A lone tryptophan, set in a loop at one end of a largely hydrophobic stretch of strands and helices, marked the site on ADP-ribosylation factor-like 14 that was studied with a 71-residue minibinder. All structures and effects described here were computed, and none rests on a binding measurement.

Target sequence: MGVYGSKPRKQAQVLMLGLDGSGKTTLLYRLKYNESVVTVPTVGFNVETLETDRSSLGLTVWDVGGQRKMRPHWRHHYTDTAALVFVVDSWDQKRLDEACKELHRVIRDILF

Starting binder sequence: QDDDDDDKKRKMLIIILLKDENGKKLLFTFRFVNDGGKREVEYDEEDFDDDLDDDTIEIAEFLLEFLKKLV

Folding the sequences together gives this model.
């Protein structure tokens, strides 16, 4: 308002991963809009920008589709990511083993 | 509307891994439970390096504050 400033805000990259149906996109829109919305399976990705409490740091949040055919594309996002948010629907007991295997793979790939 | 989705039981595990420019890490796990009559959020810090940079701390605090509000 009365503050002169045209410098670009820093944008930290946040990567949201998880299996399809885990609730990632619902979380994204709760985070961005503070709304509960019904979502459909993500084909590709959703990207939203957010502001933290400090105006000097913004977040770019990538919600990448979690279907099996999309998972090879997750690694394209790893190098510049400041935070990984991996979401697991633990009510879906049939897929817990699958989710754990994917989580293990992601953490290994990001750290190494 | 009389939609049961608001009363639907949910159990989520959310794992947050942050890494700063120096490779220092923060890992914590967030458990969210809505079992129809009880809502709670718990988190555990699993791996915590000292001397994280200020931007990484800000990201962590923002995500934690948001996740705590899901209850």

The binder's first strand paired through backbone hydrogen bonds with target Ala82 to Ser90, and binder Lys9 and Lys11 lay against that tryptophan, Trp91. Its second helix covered target Leu27, Leu31, Leu50 and Leu59. Each mutant was made from and compared with the reference, the best design up to that point. All mutations were in the binder.

## Mutant 1

In p.Ile16Trp + p.Leu70Met, the original first-strand isoleucine had grazed target Leu84 and Val85, and the helical leucine had only brushed target Leu27 and Arg30. The pair gave a predicted loss. No reliable binding pose emerged; tryptophan may have been too bulky for the strand interface, although the methionine could also have contributed.

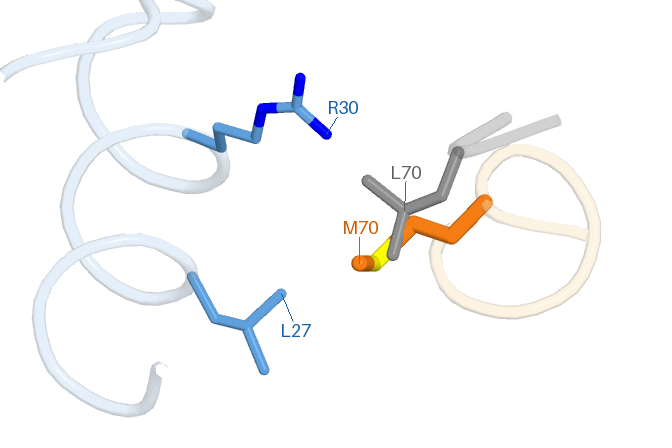
Close-up of p.Leu70Met with target Leu27 and Arg30, showing, as in all close-ups, the old side chain in gray, the new one in orange and target residues in blue. The close-ups each come from a single predicted structure, whose polar contacts are dashed; only those that persist from model to model count as bonds in the text.

## Mutant 2

The mutations p.Glu58Asn + p.Ile59Tyr altered neighbors in the second helix. Glu58 had hydrogen-bonded to target Thr52 and the Arg54 backbone, while Ile59 had rested on target Ala12, Leu57 and Leu59. Predicted binding was reduced, and the binder could not be placed with confidence. Asparagine may have fallen short of the polar partners, or tyrosine may have crowded an aliphatic patch.

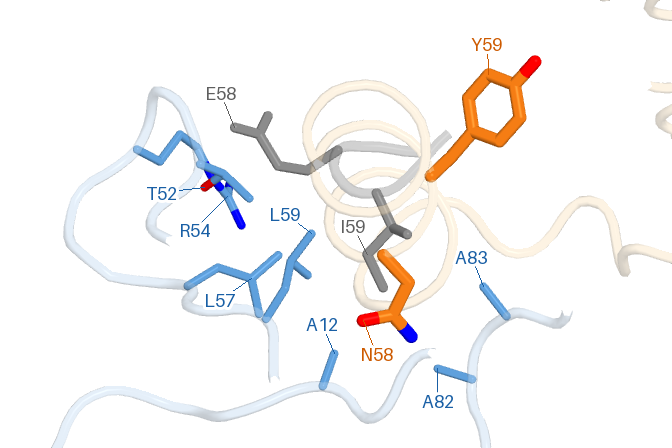
Mutations p.Glu58Asn + p.Ile59Tyr, laid onto the reference pose, near target Ala12, Thr52, Arg54, Leu57 and Leu59.

## Mutant 3

Within the first strand, p.Ile14His + p.Ile15Leu replaced one isoleucine lying on target Val87 and another that touched target Leu103 and paired with the Phe86 backbone. The combination was predicted to be deleterious. The binding mode became uncertain, possibly because removing adjacent β-branched residues, which favor extended backbones, weakened the pairing strand.

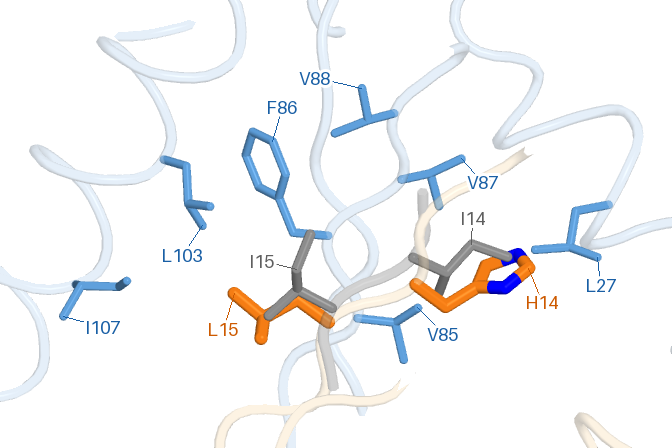
Mutations p.Ile14His + p.Ile15Leu beside target Phe86, Val87 and Leu103.

## Mutant 4

Both sites in p.Asp55Glu + p.Leu63Phe lay in the second helix. Asp55 had formed a salt bridge with target Lys10 and touched Leu57, whereas Leu63 had scarcely reached target Ala83 and Val85. A predicted gain followed, and this mutant became the reference. Glu55 kept the aspartate's contacts, Phe63 settled against target Val14, Leu31 and Val85, and binder Ile16 now packed against target Val85. The ring plausibly filled a hydrophobic space that leaves leucine some slack, though neither mutation was tested alone.

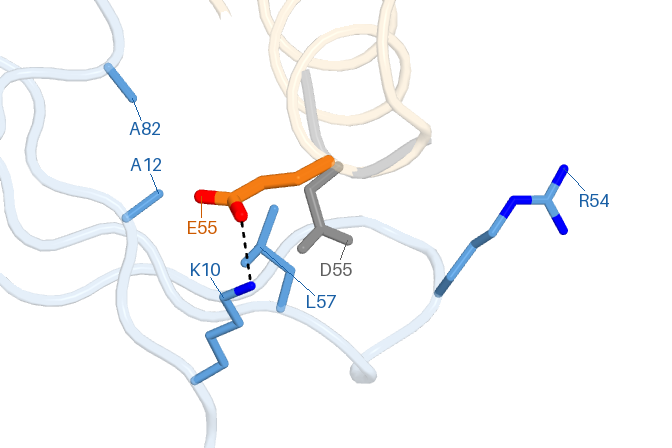
Mutation p.Asp55Glu with target Lys10 and Leu57.

## Mutant 5

In p.Lys25Asn + p.Glu58Gln, the second-strand lysine had leaned on target Leu111, and the glutamate had hydrogen-bonded to target Thr52 and touched Leu57. Predicted binding was greatly reduced. No dependable pose remained to explain why. Position 58 had again lost its charge, but asparagine might equally have disturbed the second strand.

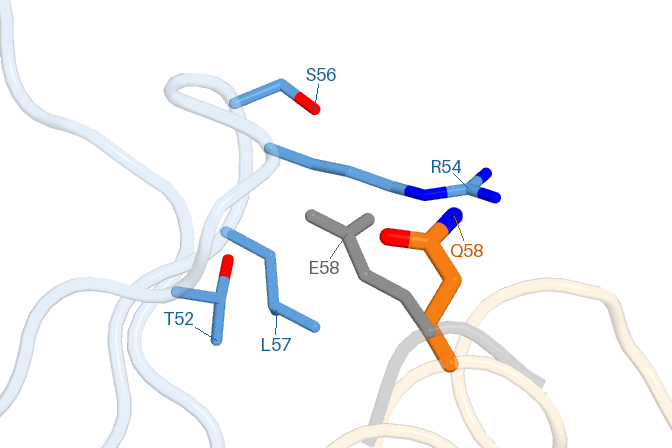
Mutation p.Glu58Gln near target Thr52, Arg54 and Leu57.

## Mutant 6

The pair p.Phe63Ala + p.Phe66Tyr changed helical rings that had contacted target Val14, Leu31 and Val85 (Phe63) and target Leu27, Arg30 and Leu31 (Phe66). The result was a large predicted loss, with no well-defined complex. Alanine probably left a cavity, and the tyrosine hydroxyl may have been awkward among the leucines.

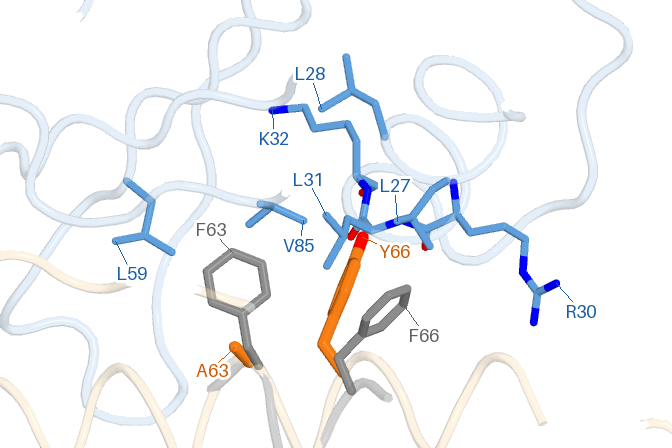
Mutations p.Phe63Ala + p.Phe66Tyr, superimposed on the reference pose, with target Leu27, Arg30, Leu31 and Val85.

## Mutant 7

With p.Lys11Tyr + p.Ile14Tyr, the first strand received new aromatic residues. Lys11 had made backbone hydrogen bonds to target Ser90 and Trp91, and Ile14 had lightly touched target Leu27, Val85 and Phe86. This mutant was predicted to be deleterious. Tyr14 packed against target Leu27 and Val87, and binder Ile16 paired with target Leu84. However, Tyr11 lost the Trp91 bond, and binder Glu55 lost its salt bridge to target Lys10. The bulkier strand may have shifted the binder at the expense of these polar links.

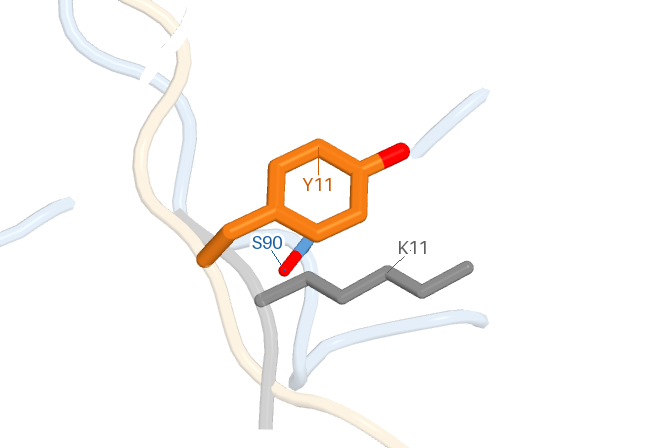
Mutation p.Lys11Tyr beside target Ser90.

## Mutant 8

In p.Met12Pro + p.Lys25Gln, the methionine backbone had hydrogen-bonded to target Ser90, and the lysine had contacted target Leu111. The pair was predicted to be strongly deleterious and yielded no trustworthy pose. Proline was the likelier cause, since it lacks an amide hydrogen and fits poorly within a paired strand.

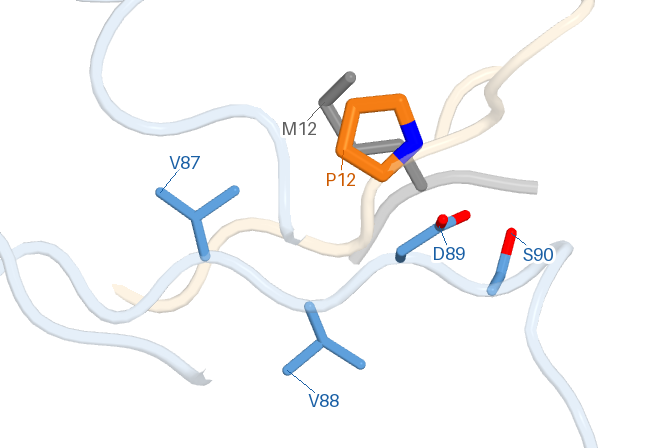
Mutation p.Met12Pro alongside target Val87, Val88, Asp89 and Ser90.

## Mutant 9

The mutations p.Lys11Glu + p.Glu65Ile replaced the lysine paired with target Ser90 and Trp91 and a helical glutamate lying near the like charge of target Asp53. Predicted binding was improved, and both were carried forward. Glu11 preserved the backbone bonds, while Ile65 only skimmed target Asp53. Relief of charge repulsion was a plausible explanation, although an effect of the charge reversal at position 11 could not be excluded.

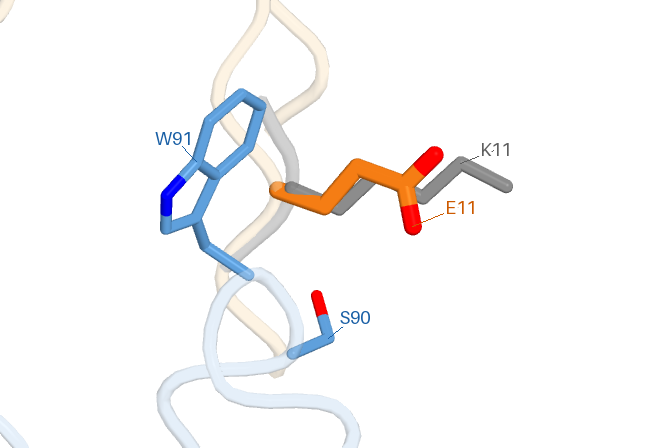
Mutation p.Lys11Glu with target Ser90 and Trp91.

## Mutant 10

In p.Leu17Ile + p.Phe66Tyr, the strand leucine had paired with target Leu84 and packed against Leu84 and Leu111; the phenylalanine had covered target Leu27, Arg30 and Leu31. A large predicted loss resulted, and the binder's position was unresolved. Recurrence of Tyr66 cast suspicion on its hydroxyl, but the different branching of Ile17 may also have fitted badly.

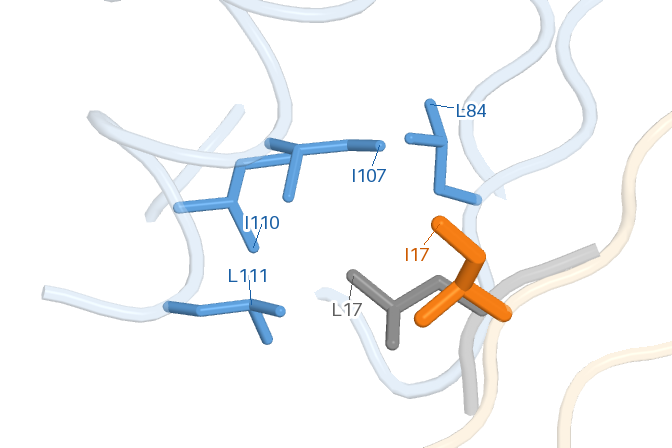
Mutation p.Leu17Ile among target Leu84, Ile107, Ile110 and Leu111.

## Mutant 11

The pair p.Asn34Glu + p.Phe62Ile combined a second-strand site lacking stable target contacts with a helical ring lying across target Leu31, Leu50, Thr52 and Leu59. It was predicted to be beneficial and became the reference. Glu34 formed a salt bridge with target Arg30, and Ile62 contacted target Thr52, Ser55, Leu57 and Leu59. Binder Ile14 gained target Leu27, and Phe63 gained target Leu59.

The new ion pair and repacking apparently outweighed several costs: binder Arg39 approached target Arg30, and binder Ile15, Glu21 and Glu55 lost contact with target Leu103, Lys10 and Leu57, respectively.

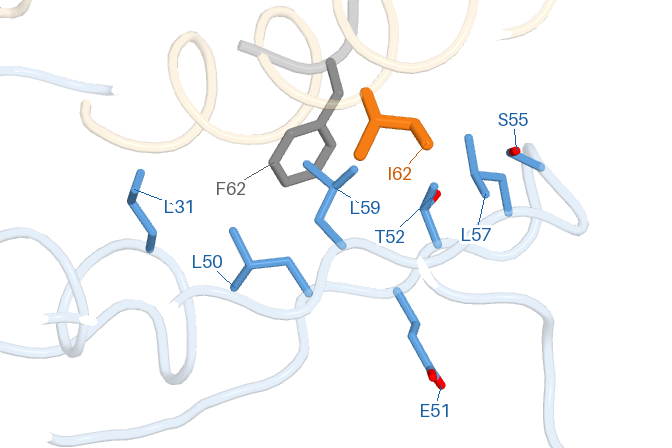
Mutation p.Phe62Ile with target Leu31, Leu50, Thr52, Ser55, Leu57 and Leu59.

## Mutant 12

In p.Leu18Val + p.Phe63Tyr, the first-strand leucine had rested on target Ala83, and the ring had sat among target Val14, Leu59, Ala83 and Val85. Predicted binding was sharply reduced. No convincing pose was obtained, perhaps because this nonpolar pocket offered a hydroxyl no hydrogen-bonding partner; the shorter valine was another candidate.

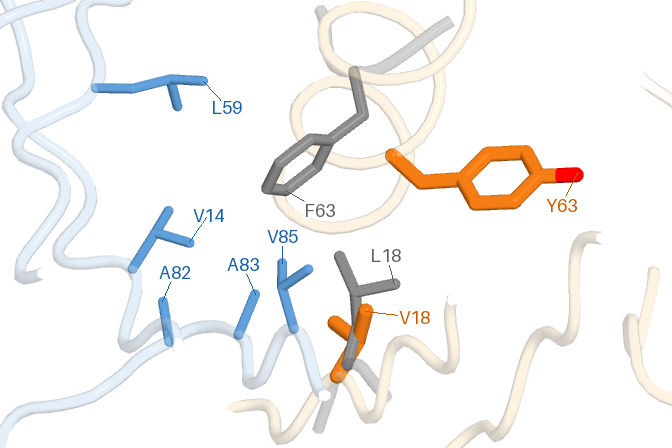
Mutations p.Leu18Val + p.Phe63Tyr near target Val14, Leu59, Ala83 and Val85.

## Mutant 13

The mutations p.Leu18Val + p.Lys25Glu affected side chains touching target Ala83 and Leu111, respectively. Together they were predicted to be neutral, and the reference was retained. Both contacts survived, suggesting that neither required a specific side chain. Tolerance of Val18 here pointed to Tyr63 as the main liability in mutant 12.

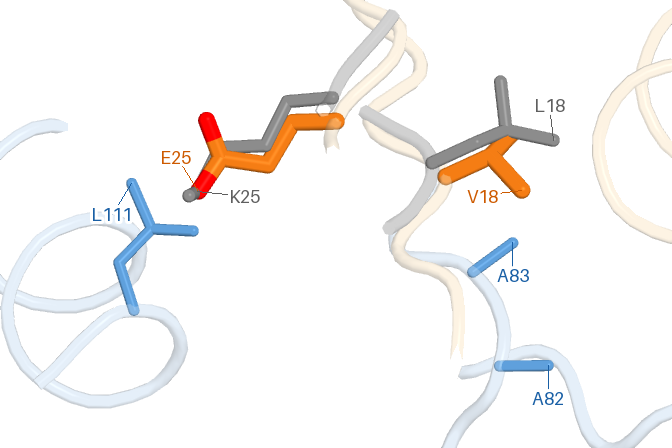
Mutations p.Leu18Val + p.Lys25Glu with target Ala82, Ala83 and Leu111.

## Mutant 14

In p.Ile15Asp + p.Phe63Asp, aspartates replaced the isoleucine paired with target Phe86 and the ring enclosed by target Val14, Leu59, Ala83 and Val85. The predicted loss was large, and no credible complex formed in the model. Burying carboxylates against a hydrophobic surface was probably costly, and aspartate is also a poor strand former.

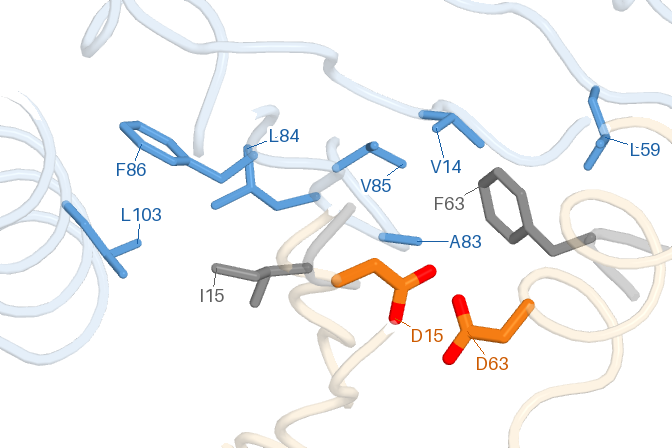
Mutations p.Ile15Asp + p.Phe63Asp with target Val14, Leu59, Val85, Phe86 and Leu103.

## Mutant 15

The pair p.Lys25Val + p.Phe66Leu replaced the lysine on target Leu111 and a ring that by then contacted target Leu31, Leu50 and Glu51. It produced a predicted gain and was adopted as the reference. Val25 only just reached target Leu111, Leu66 lay against target Leu50 and Thr52, and binder Leu17 regained packing with target Leu84. Valine may have steadied the second strand, or the smaller leucine may have seated the helix better.

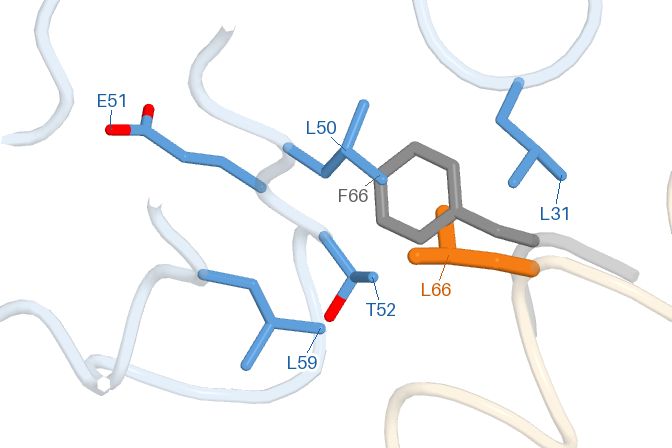
Mutation p.Phe66Leu with target Leu31, Leu50, Glu51 and Thr52.

## Mutant 16

The combination p.Leu18Val + p.Phe63Tyr was applied to this new reference, in which Leu18 touched target Ala83 and Phe63 contacted target Val14, Leu59 and Val85. It was predicted to be strongly deleterious, again without a reliable pose. The smaller neighbor at position 66 had apparently not made the pocket receptive to a hydroxyl.

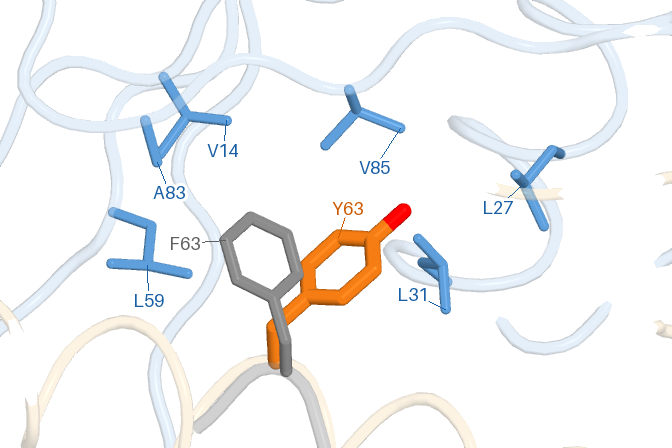
Mutation p.Phe63Tyr amid target Val14, Leu27, Leu31, Leu59, Ala83 and Val85.

## Mutant 17

Both side chains were shortened in p.Glu34Asp + p.Leu70Val. Glu34 had been salt-bridged to target Arg30, and Leu70 had packed against target Arg30 and Leu31. Predicted binding was much reduced. Asp34 made no lasting target contact, and Val70 exchanged target Leu31 for Asn34. Binder Lys9 and Glu11 parted from target Trp91, and binder Lys19 from the target Ile110 backbone. New contacts of binder Glu11 with target Ser90 and Phe63 with target Leu31 did not compensate. Insufficient reach at either mutated site may have loosened the wider interface.

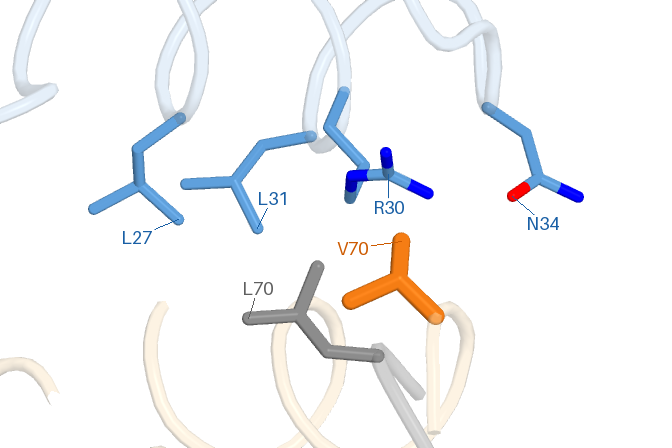
Mutation p.Leu70Val near target Leu27, Arg30, Leu31 and Asn34.

## Mutant 18

In p.Ile14Val + p.Phe63Tyr, the isoleucine had contacted target Leu27, and the phenylalanine target Val14, Leu59 and Val85. This gave a large predicted loss and left the binding mode undetermined. Tyr63 had now fared poorly with different partners, consistent with an unsatisfied buried hydroxyl, although trimming Ile14 may have added to the effect.

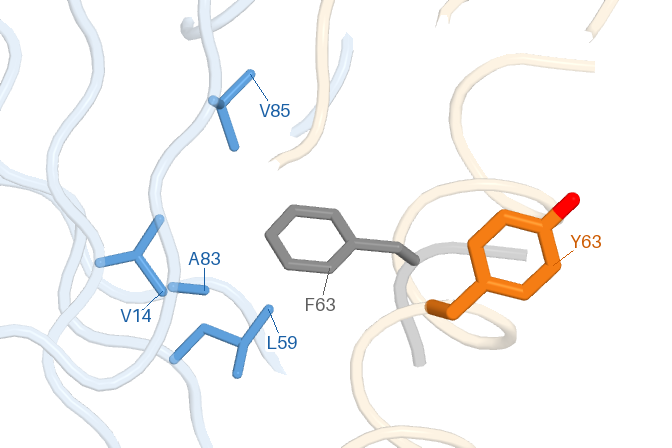
Mutation p.Phe63Tyr, laid onto the reference pose, with target Val14, Leu59, Ala83 and Val85.

## Final design and target preferences

The best design overall was mutant 15, which carried p.Lys11Glu + p.Lys25Val + p.Asn34Glu + p.Asp55Glu + p.Phe62Ile + p.Leu63Phe + p.Glu65Ile + p.Phe66Leu. It showed a large predicted gain over the start, with a confidently modelled interface.

Final binder sequence: QDDDDDDKKREMLIIILLKDENGKVLLFTFRFVEDGGKREVEYDEEDFDDDLDDETIEIAEIFLILLKKLV

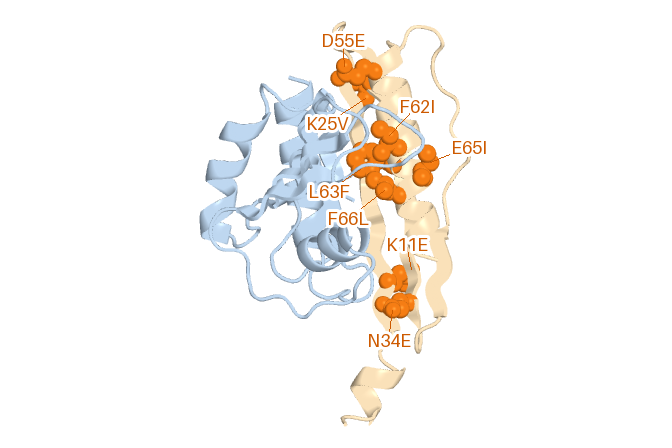
The whole final complex, with the target in pale blue, the binder in pale orange and side chains differing from the start as orange spheres.

Because mutations came in pairs, individual preferences remained inferences. The predictions favored an unbroken strand at binder positions 11 to 17, paired with target Leu84 to Trp91 and nonpolar from Met12 to Leu17, with Lys9 against target Trp91. They also favored a hydrophobic helix face: phenylalanine at 63 for target Val14, Leu59 and Val85, surrounded by aliphatic residues at 59, 62, 65, 66 and 70. At the margins, glutamates suited binder position 34, reaching target Arg30; position 55, reaching target Lys10; and position 58, hydrogen-bonding to the target loop around Ser55. Positions 18 and 25 allowed some latitude.

The predictions argued against tyrosine, aspartate or alanine at binder position 63, tyrosine at 66, and proline, aspartate or added aromatic bulk in the pairing strand. They also disfavored an acidic residue beside target Asp53 and shortening of the side chains that reached target Arg30.